Editing a nanobody against peptide-methionine (R)-S-oxide reductase

The target is peptide-methionine (R)-S-oxide reductase, an enzyme that repairs oxidized methionine in proteins. The site is a short stretch of helix and the loops around it, approached here by a 120-residue nanobody.

Target sequence: MKKSQFLLLFVSILSLAACAQESKQQENNYRFQKSEAEWKEQLSPLEYEVMRNEGTEKAFSGKYVNWNKEGVFICKACQNPLFDSETKFKSGTGWPSFYDVFNKGNVLLKEDQKYGWNRIEVECANCGSHLGHVFDDGPAPTGKRYCINSVALDFEEKK

Starting nanobody: EVQLVESGGGLVQPGGSLRLSCTTSTSLSSLADVGWYRQAPGKQRELVASIINKRVPNYADSMKGRFTISRDNARNTVFLEMNNLTTEDTAVYYCNAETPKRNDGFGAYWGQGTQVTVSS

Co-folded model of the target and the binder:
């Protein structure tokens, strides 16, 4: 009887520790944070809707659809490097498309079921802004297509 | 399949106004991203105006202040009000709707277009 009571108490203590670990793993602290009111003041209405409310700009409307300069695409909101121009390709979709990210830690990937599909959202890891989606129909070497809103990007040209 | 039917085009004098209509075969309330594009002779098709997330209008820079996009979910209709028209606005105007697809991330539906001609 005493061994069984001790084992029940030990299991209860382990369960509390596991819950605490799960809570720590669920924290998403963006390195660059602003209030939504501050974001609305900084961003245009279209930029805010796309980057903070997961909107999508219309196909073929974006500055970077046919962009061919060499350099780095950065987050419009926080200047985090997101995509190297070398990974940009013409997908025919009407949005800028990339087969790889600048650095893996610079984006976050999240499940998105907004339209009843299981898509993978791409966010800026630094500020949490919505960038677009990633698909498995891209070219070699990665097979990935990062389909990104132009309004979520700015560009630093290579010298 | 979403079908889009444009109407309201025609001949108008410079400085005049037109209202284009686009009726959708599917409930408009189920379409998140709608808009108007145009194509002038010898030019590429370009965005004129859009409504994204059913609520945020967006305009090409050259149309700001002259054109207004709106939607009427009860009539399944998207409108483009065009004011102070110039000869550079002469084009075929196309209604467009876009929605995500499972396999390629989007689907696009186009109307047949309506001609707008601005001429003295």
């Amino acid at each position: 009887m005493k061994k069984s009571q001790f084992l029940l108490l030990f299991v209860s203590i382990l369960s509390l520790a596991a819950c605490a670990q799960e809570s720590k793993q669920q924290e998403n602290n963006y390195r660059f944070q602003k209030s939504e009111a501050e974001w609305k003041e900084q961003l245009s209405p279209l930029e805010y809707e796309v980057m903070r409310n997961e909107g999508t700009e219309k196909a073929f409307s974006g500055k970077y659809v046919n962009w061919n300069k060499e350099g780095v695409f950065i987050c419009k909101a926080c200047q985090n490097p997101l995509f190297d121009s070398e990974t940009k390709f013409k997908s025919g979709t009407g949005w800028p498309s990339f087969y790889d990210v600048f650095n893996k830690g610079n984006v976050l990937l999240k499940e998105d079921q907004k339209y009843g599909w299981n898509r993978i959202e791409v966010e800026c890891a630094n500020c949490g802004s919505h960038l677009g989606h990633v698909f498995d129909d891209g070219p070699a070497p990665t097979g990935k297509r990062y389909c990104i809103n132009s309004v979520a990007l700015d560009f630093e040209e290579k010298k | 399949e979403v079908q889009l039917v444009e109407s309201g085009g025609g001949l108008v004098q410079p400085g005049g106004s037109l209202r284009l209509s686009c009726t959708t075969s599917t409930s408009l309330s189920s379409l998140a991203d709608v808009g108007w594009y145009r194509q002038a002779p010898g030019k590429q098709r370009e965005l004129v105006a859009s409504i994204i997330n059913k609520r945020v209008p967006n305009y090409a820079d050259s149309m700001k202040g002259r054109f207004t996009i709106s939607r009427d979910n009860a009539r399944n209709t998207v409108f483009l009000e065009m004011n102070n028209l110039t000869t550079e606005d002469t084009a075929v105007y196309y209604c467009n709707a876009e929605t995500p697809k499972r396999n390629d991330g989007f689907g696009a539906y186009w109307g047949q277009g309506t001609q707008v001609t601005v001429s003295s």

Numbering runs sequentially along each chain, with no antibody scheme. Every structure and effect described here comes from computer prediction, not measurement.

In the starting model, the target's Lys58 is surrounded by nanobody residues, including Tyr37, Leu47, Ser50, Ile52, Asn96 and Glu98. CDR2 lies against the target's helical Leu46 and Glu49, while CDR3 reaches its Trp95, Tyr115 and Trp117. Edits are always to the nanobody, and each trial builds on the current lead, initially this starting design.

1. With Gly35Leu in CDR1 and Glu98Gly in CDR3 installed, the nanobody is predicted to be a far inferior binder. Gly35 only grazes the target's Lys58, whereas Glu98 forms a salt bridge with it, packs against Trp95 and hydrogen-bonds to the Ala59 backbone. The variant has no reliable pose. Losing the acid or crowding the lysine could each be responsible, and both edits are dropped.

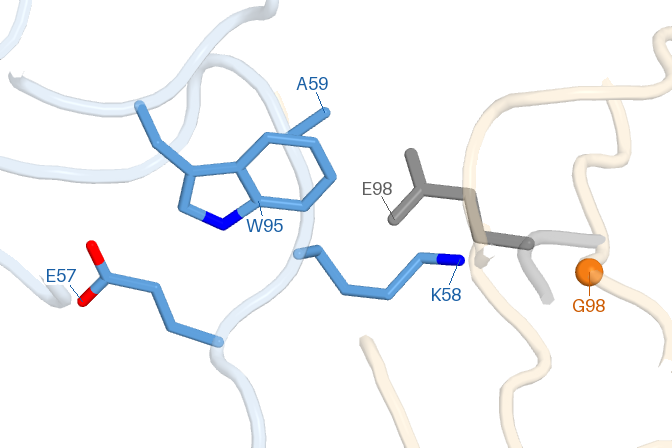
Glu98Gly overlaid on the earlier pose near target Lys58, Ala59 and Trp95, with the old side chain gray, the new one orange and target residues blue. Here and below, any dashes link polar atoms that lie close in one sampled model; only those that persist from model to model count as bonds in the text.

2. Of the current lead and a Glu98Met variant, the better predicted binder is the lead, by a wide margin. Methionine has roughly glutamate's reach but cannot form a salt bridge with the target's Lys58, and again no dependable pose emerges. Since this edit comes alone, it suggests that position 98 needs the charge and that bulk is no substitute.

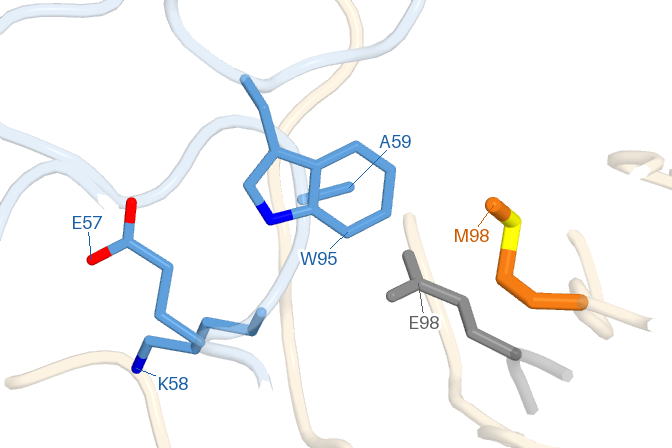
Glu98Met with target Glu57, Lys58, Ala59 and Trp95.

3. The Leu31Ile form, edited in CDR1, is expected to grip the target more tightly. Neither side chain makes steady contact. Elsewhere, the nanobody's Val56 gains packing on the target's Pro45, while Asp33 loses its backbone hydrogen bond to target Lys58 and Glu98 comes off target Trp95. These mixed shifts don't explain the gain, though a branched isoleucine might reshape the loop. The variant becomes the current lead.

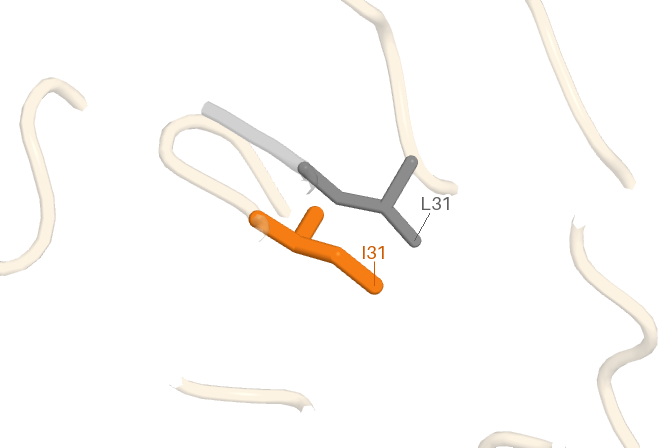
Leu31Ile, with no target residue near enough to draw.

4. Against the current lead, Glu98Asp is predicted to leave binding about unchanged. The shorter acid gives up packing against the target's Lys58 but keeps the salt bridge. Alongside the methionine result, that points to charge mattering more than length here. The lead keeps Glu98.

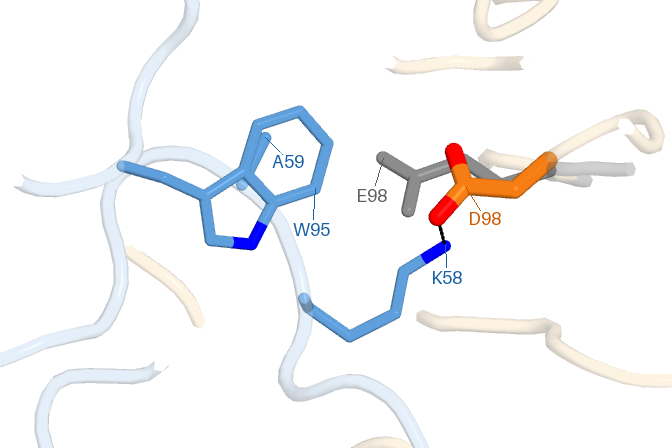
Glu98Asp with target Lys58, Ala59 and Trp95.

5. Installing Val34Arg, Val56Tyr and Pro100Ile, one in each CDR, gives a much weaker predicted binder. In the lead, Val34 just brushes the target's Lys58, Val56 rests on Pro45 and Glu49, and Pro100 rests on Tyr115. The variant cannot be placed with confidence. An arginine near the lysine, a bulky polar ring at the helix and a loosened CDR3 are all possible causes, and none of the edits is kept.

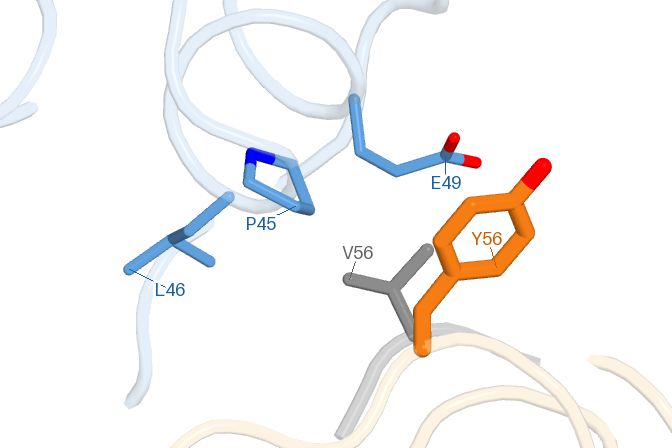
Val56Tyr overlaid on the earlier pose beside target Pro45, Leu46 and Glu49.

6. Between the current lead and a variant with Ser50Pro, Asn53Thr and Lys101Arg, the prediction strongly favors the lead. In CDR2, Ser50 packs against the target's Lys58 and Asn53 hydrogen-bonds to its Glu49, while Lys101 in CDR3 hardly reaches Trp117 and Arg119. No trustworthy pose remains. Proline may distort the strand beside the lysine, or threonine may miss the glutamate, but the trial cannot separate the three edits.

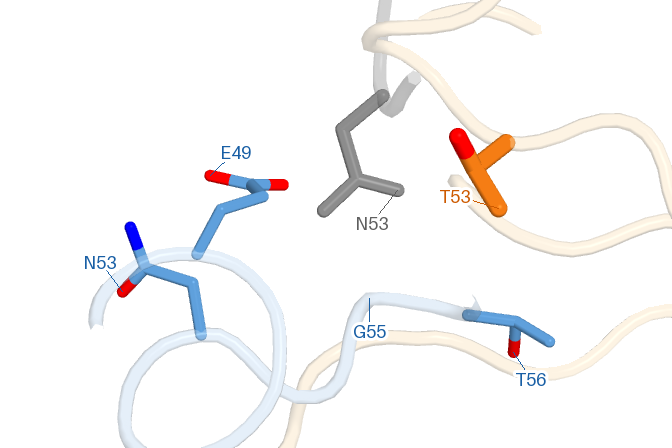
Asn53Thr with target Glu49, Asn53, Gly55 and Thr56.

7. The form carrying Val56Asn, Asn96Ile and Ala97Val is modelled as holding the target far less tightly. The first edit puts a polar group where valine lay on the target's Pro45 and Glu49. The second removes the amide that hydrogen-bonds to target Lys58, and the third enlarges a CDR3 residue that only skims that lysine. With no convincing pose to inspect, blame stays unassigned and the lead stands.

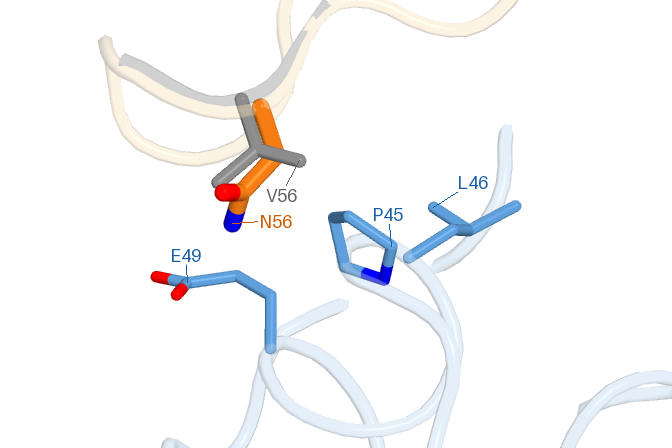
Val56Asn overlaid on the earlier pose beside target Pro45, Leu46 and Glu49.

8. Relative to the current lead, Glu98Asp with Asp104Ser is predicted to make a better binder. Asp98 keeps the salt bridge to the target's Lys58. In CDR3, Asp104 has no steady contact, but Ser104 hydrogen-bonds through its backbone to target Arg145. The nanobody's Asn53 also bonds to the backbone of the target's own Asn53. Glu98Asp alone made little difference, so the serine probably supplies the gain, perhaps by letting the loop settle closer. Both edits carry forward.

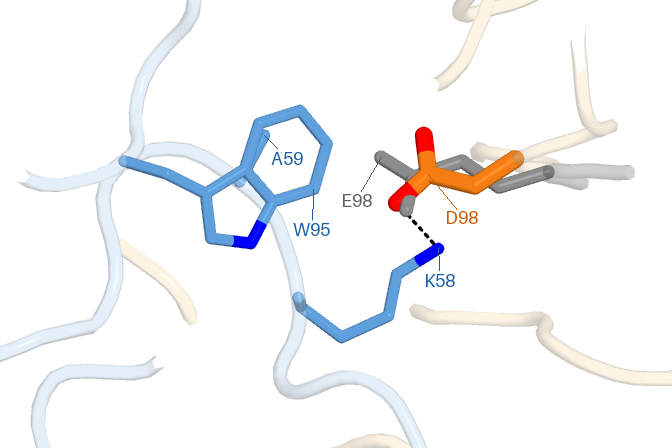
Glu98Asp beside target Lys58, Ala59 and Trp95.

9. With Phe106Tyr in CDR3, the nanobody is expected to be a roughly equivalent binder. Both rings pack against the target's Thr56 and Trp95, and the tyrosine adds a hydrogen bond to Thr56. That bond may merely repay the cost of taking the hydroxyl out of water. The edit is not adopted here.

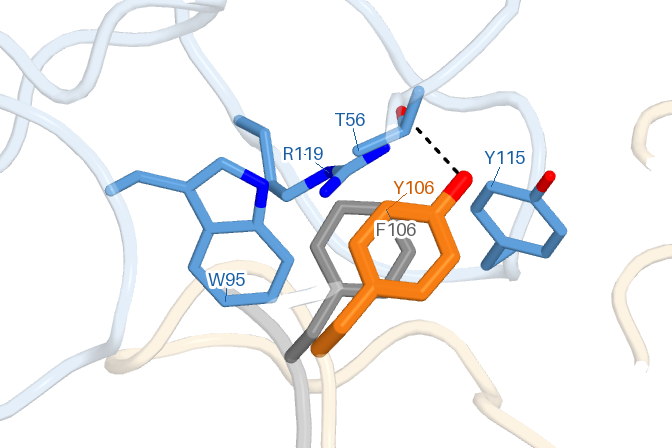
Phe106Tyr with target Thr56, Trp95, Tyr115 and Arg119.

10. Of the current lead and a variant with Asn58Thr and Gly105Leu, the lead is the better predicted binder. In CDR2, Thr58 packs on the target's Leu46 as asparagine did. In CDR3, Gly105 makes only glancing contact, whereas Leu105 presses against target Thr56, Trp95, Gly132, His133 and Cys147. The loop also gains backbone hydrogen bonds to target Arg119 and Arg145, while the nanobody's Ile52 leaves target Glu49. The extra contacts don't account for the decline; loop strain is one possibility. Neither edit is kept.

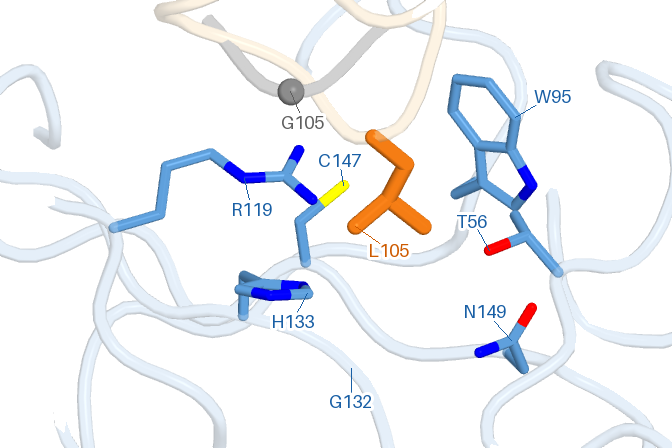
Gly105Leu among target Thr56, Trp95, Arg119, His133 and Cys147.

11. The Ser29Phe and Val56Phe form is predicted to hold the target more firmly. Position 29 in CDR1 has no steady contact either way. Phe56 adds the target's Leu46 to the Pro45 and Glu49 that valine covered, a plausible though unisolated source of the gain. Hydrogen bonds involving backbone atoms appear from nanobody Asp33, Asp98 and Gly105 to target Lys58, Ala59 and Arg119, respectively. Meanwhile, the nanobody's Ile52 leaves target Leu46 and its Arg55 loses a salt bridge to Glu49. Both edits enter the current lead.

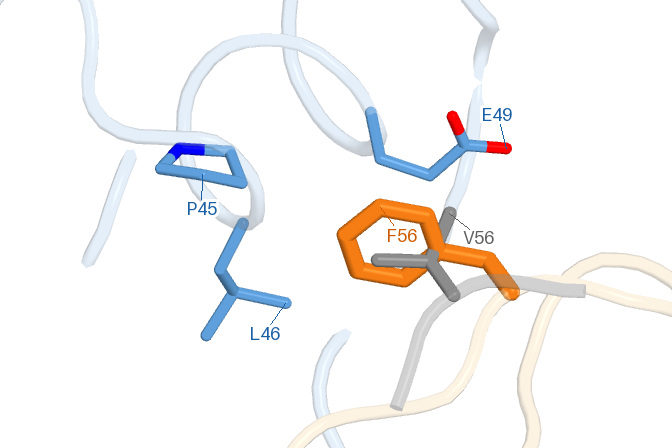
Val56Phe with target Pro45, Leu46 and Glu49.

12. Against the current lead, Asn53Ser with Phe56Tyr is predicted to leave a far poorer binder. Ser53 still hydrogen-bonds to the target's Glu49 but no longer bonds to the backbone of target Asn53. Tyr56 touches only Glu49, abandoning Pro45 and Leu46. Serine may be too short, or the tyrosine hydroxyl may suit that nonpolar patch badly. Both edits are discarded.

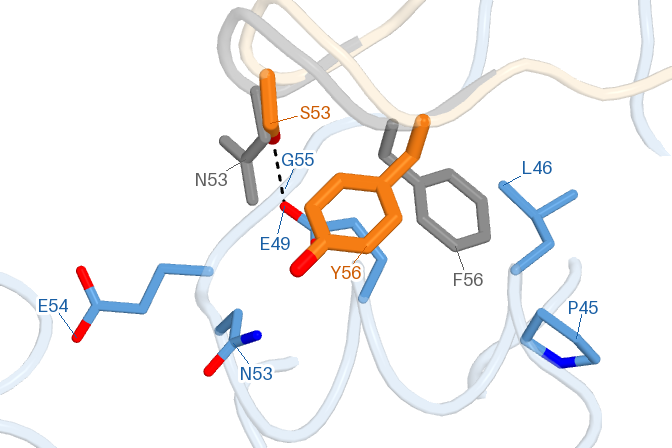
Asn53Ser and Phe56Tyr with target Pro45, Leu46, Glu49 and Asn53.

13. With Asn53Asp alone, the modelled binder is greatly inferior. Asparagine donates hydrogen bonds to the target's Glu49 and Asn53 backbone. Aspartate has nearly the same shape, but it loses both and puts a negative charge beside Glu49. A new salt bridge to target Lys114 apparently cannot compensate, so the lead keeps asparagine.

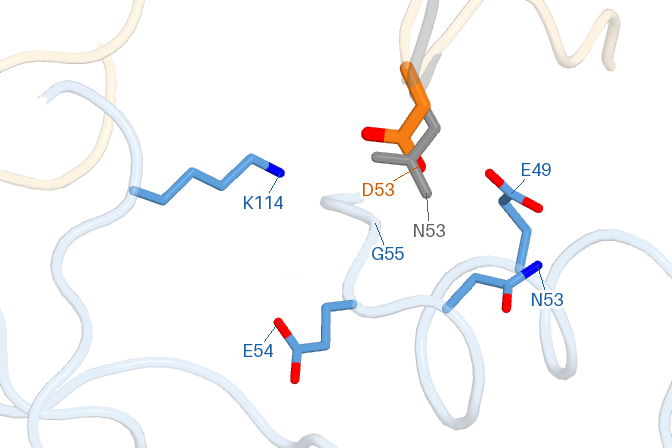
Asn53Asp with target Glu49, Asn53 and Lys114.

14. Between the current lead and a variant with Pro57Lys, Thr99Val and Phe106Tyr, the better predicted binder is the variant. Positions 57 in CDR2 and 99 in CDR3 have no steady contact before or after. Tyr106 again adds a hydrogen bond to the target's Thr56, and the nanobody's Ile31 now packs on target Tyr115. Since Phe106Tyr alone changed little in an earlier lead, the other edits may help indirectly through loop shape. All three carry forward.

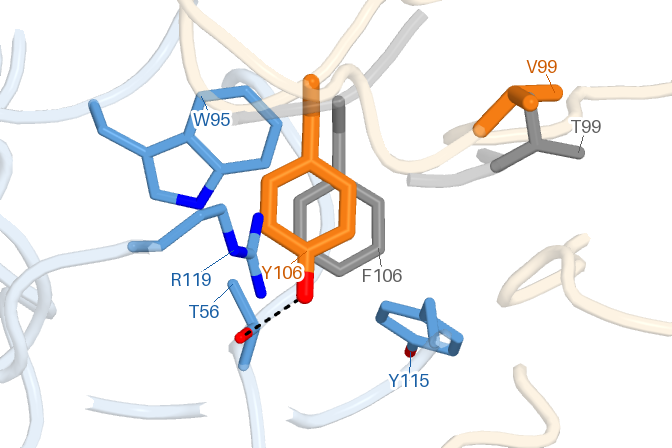
Phe106Tyr and Thr99Val with target Thr56, Trp95, Tyr115 and Arg119.

15. The Asn96Val and Ser104Lys form is expected to grip the target much less tightly. Valine cannot replace Asn96's hydrogen bond to the target's Lys58, and lysine brings a positive charge to where the Ser104 backbone meets target Arg145. Either could explain why no credible pose is found, and the lead is unchanged.

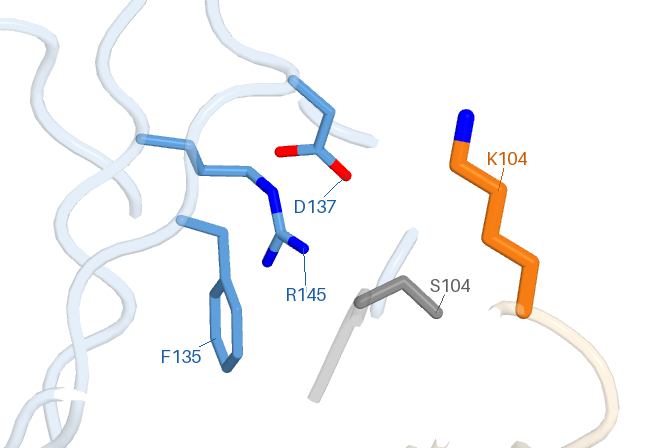
Ser104Lys overlaid on the earlier pose near target Phe135, Asp137 and Arg145.

The best design is the trial 14 variant, carrying Ser29Phe, Leu31Ile, Val56Phe, Pro57Lys, Glu98Asp, Thr99Val, Asp104Ser and Phe106Tyr. It has a confidently modelled interface and is predicted to bind far better than the start.

Final nanobody: EVQLVESGGGLVQPGGSLRLSCTTSTSLFSIADVGWYRQAPGKQRELVASIINKRFKNYADSMKGRFTISRDNARNTVFLEMNNLTTEDTAVYYCNADVPKRNSGYGAYWGQGTQVTVSS

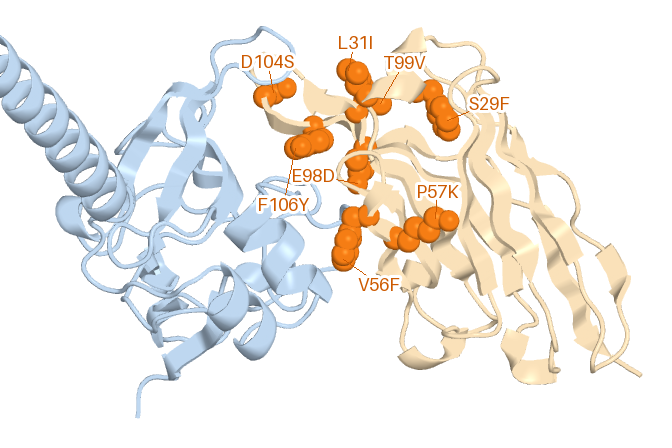
The final complex, with the target pale blue, the nanobody pale orange and side chains that differ from the start as orange spheres.

The predictions favor a binder built around the target's Lys58, with an acid of either length at nanobody position 98 and close packing from Tyr37, Leu47, Ser50 and Ile52. Asn96 also bonds to that lysine, and both variants that replace it with a hydrophobic residue fare badly, though each carries other edits. At the target's helix, they favor a neutral hydrogen-bond donor, asparagine, at nanobody position 53 and a nonpolar side chain at 56, phenylalanine in the best design. In CDR3, they favor serine at 104 and glycine at 105, whose backbones meet target Arg145 and Arg119, and either phenylalanine or tyrosine at 106 against target Trp95.

The clearest things to avoid are an uncharged residue at 98 and an acid at 53 facing the target's Glu49. Polar residues at 56, lysine at 104 and bulk at 105 are also suspect, though seen only in combinations. Extra contacts alone do not guarantee stronger predicted binding.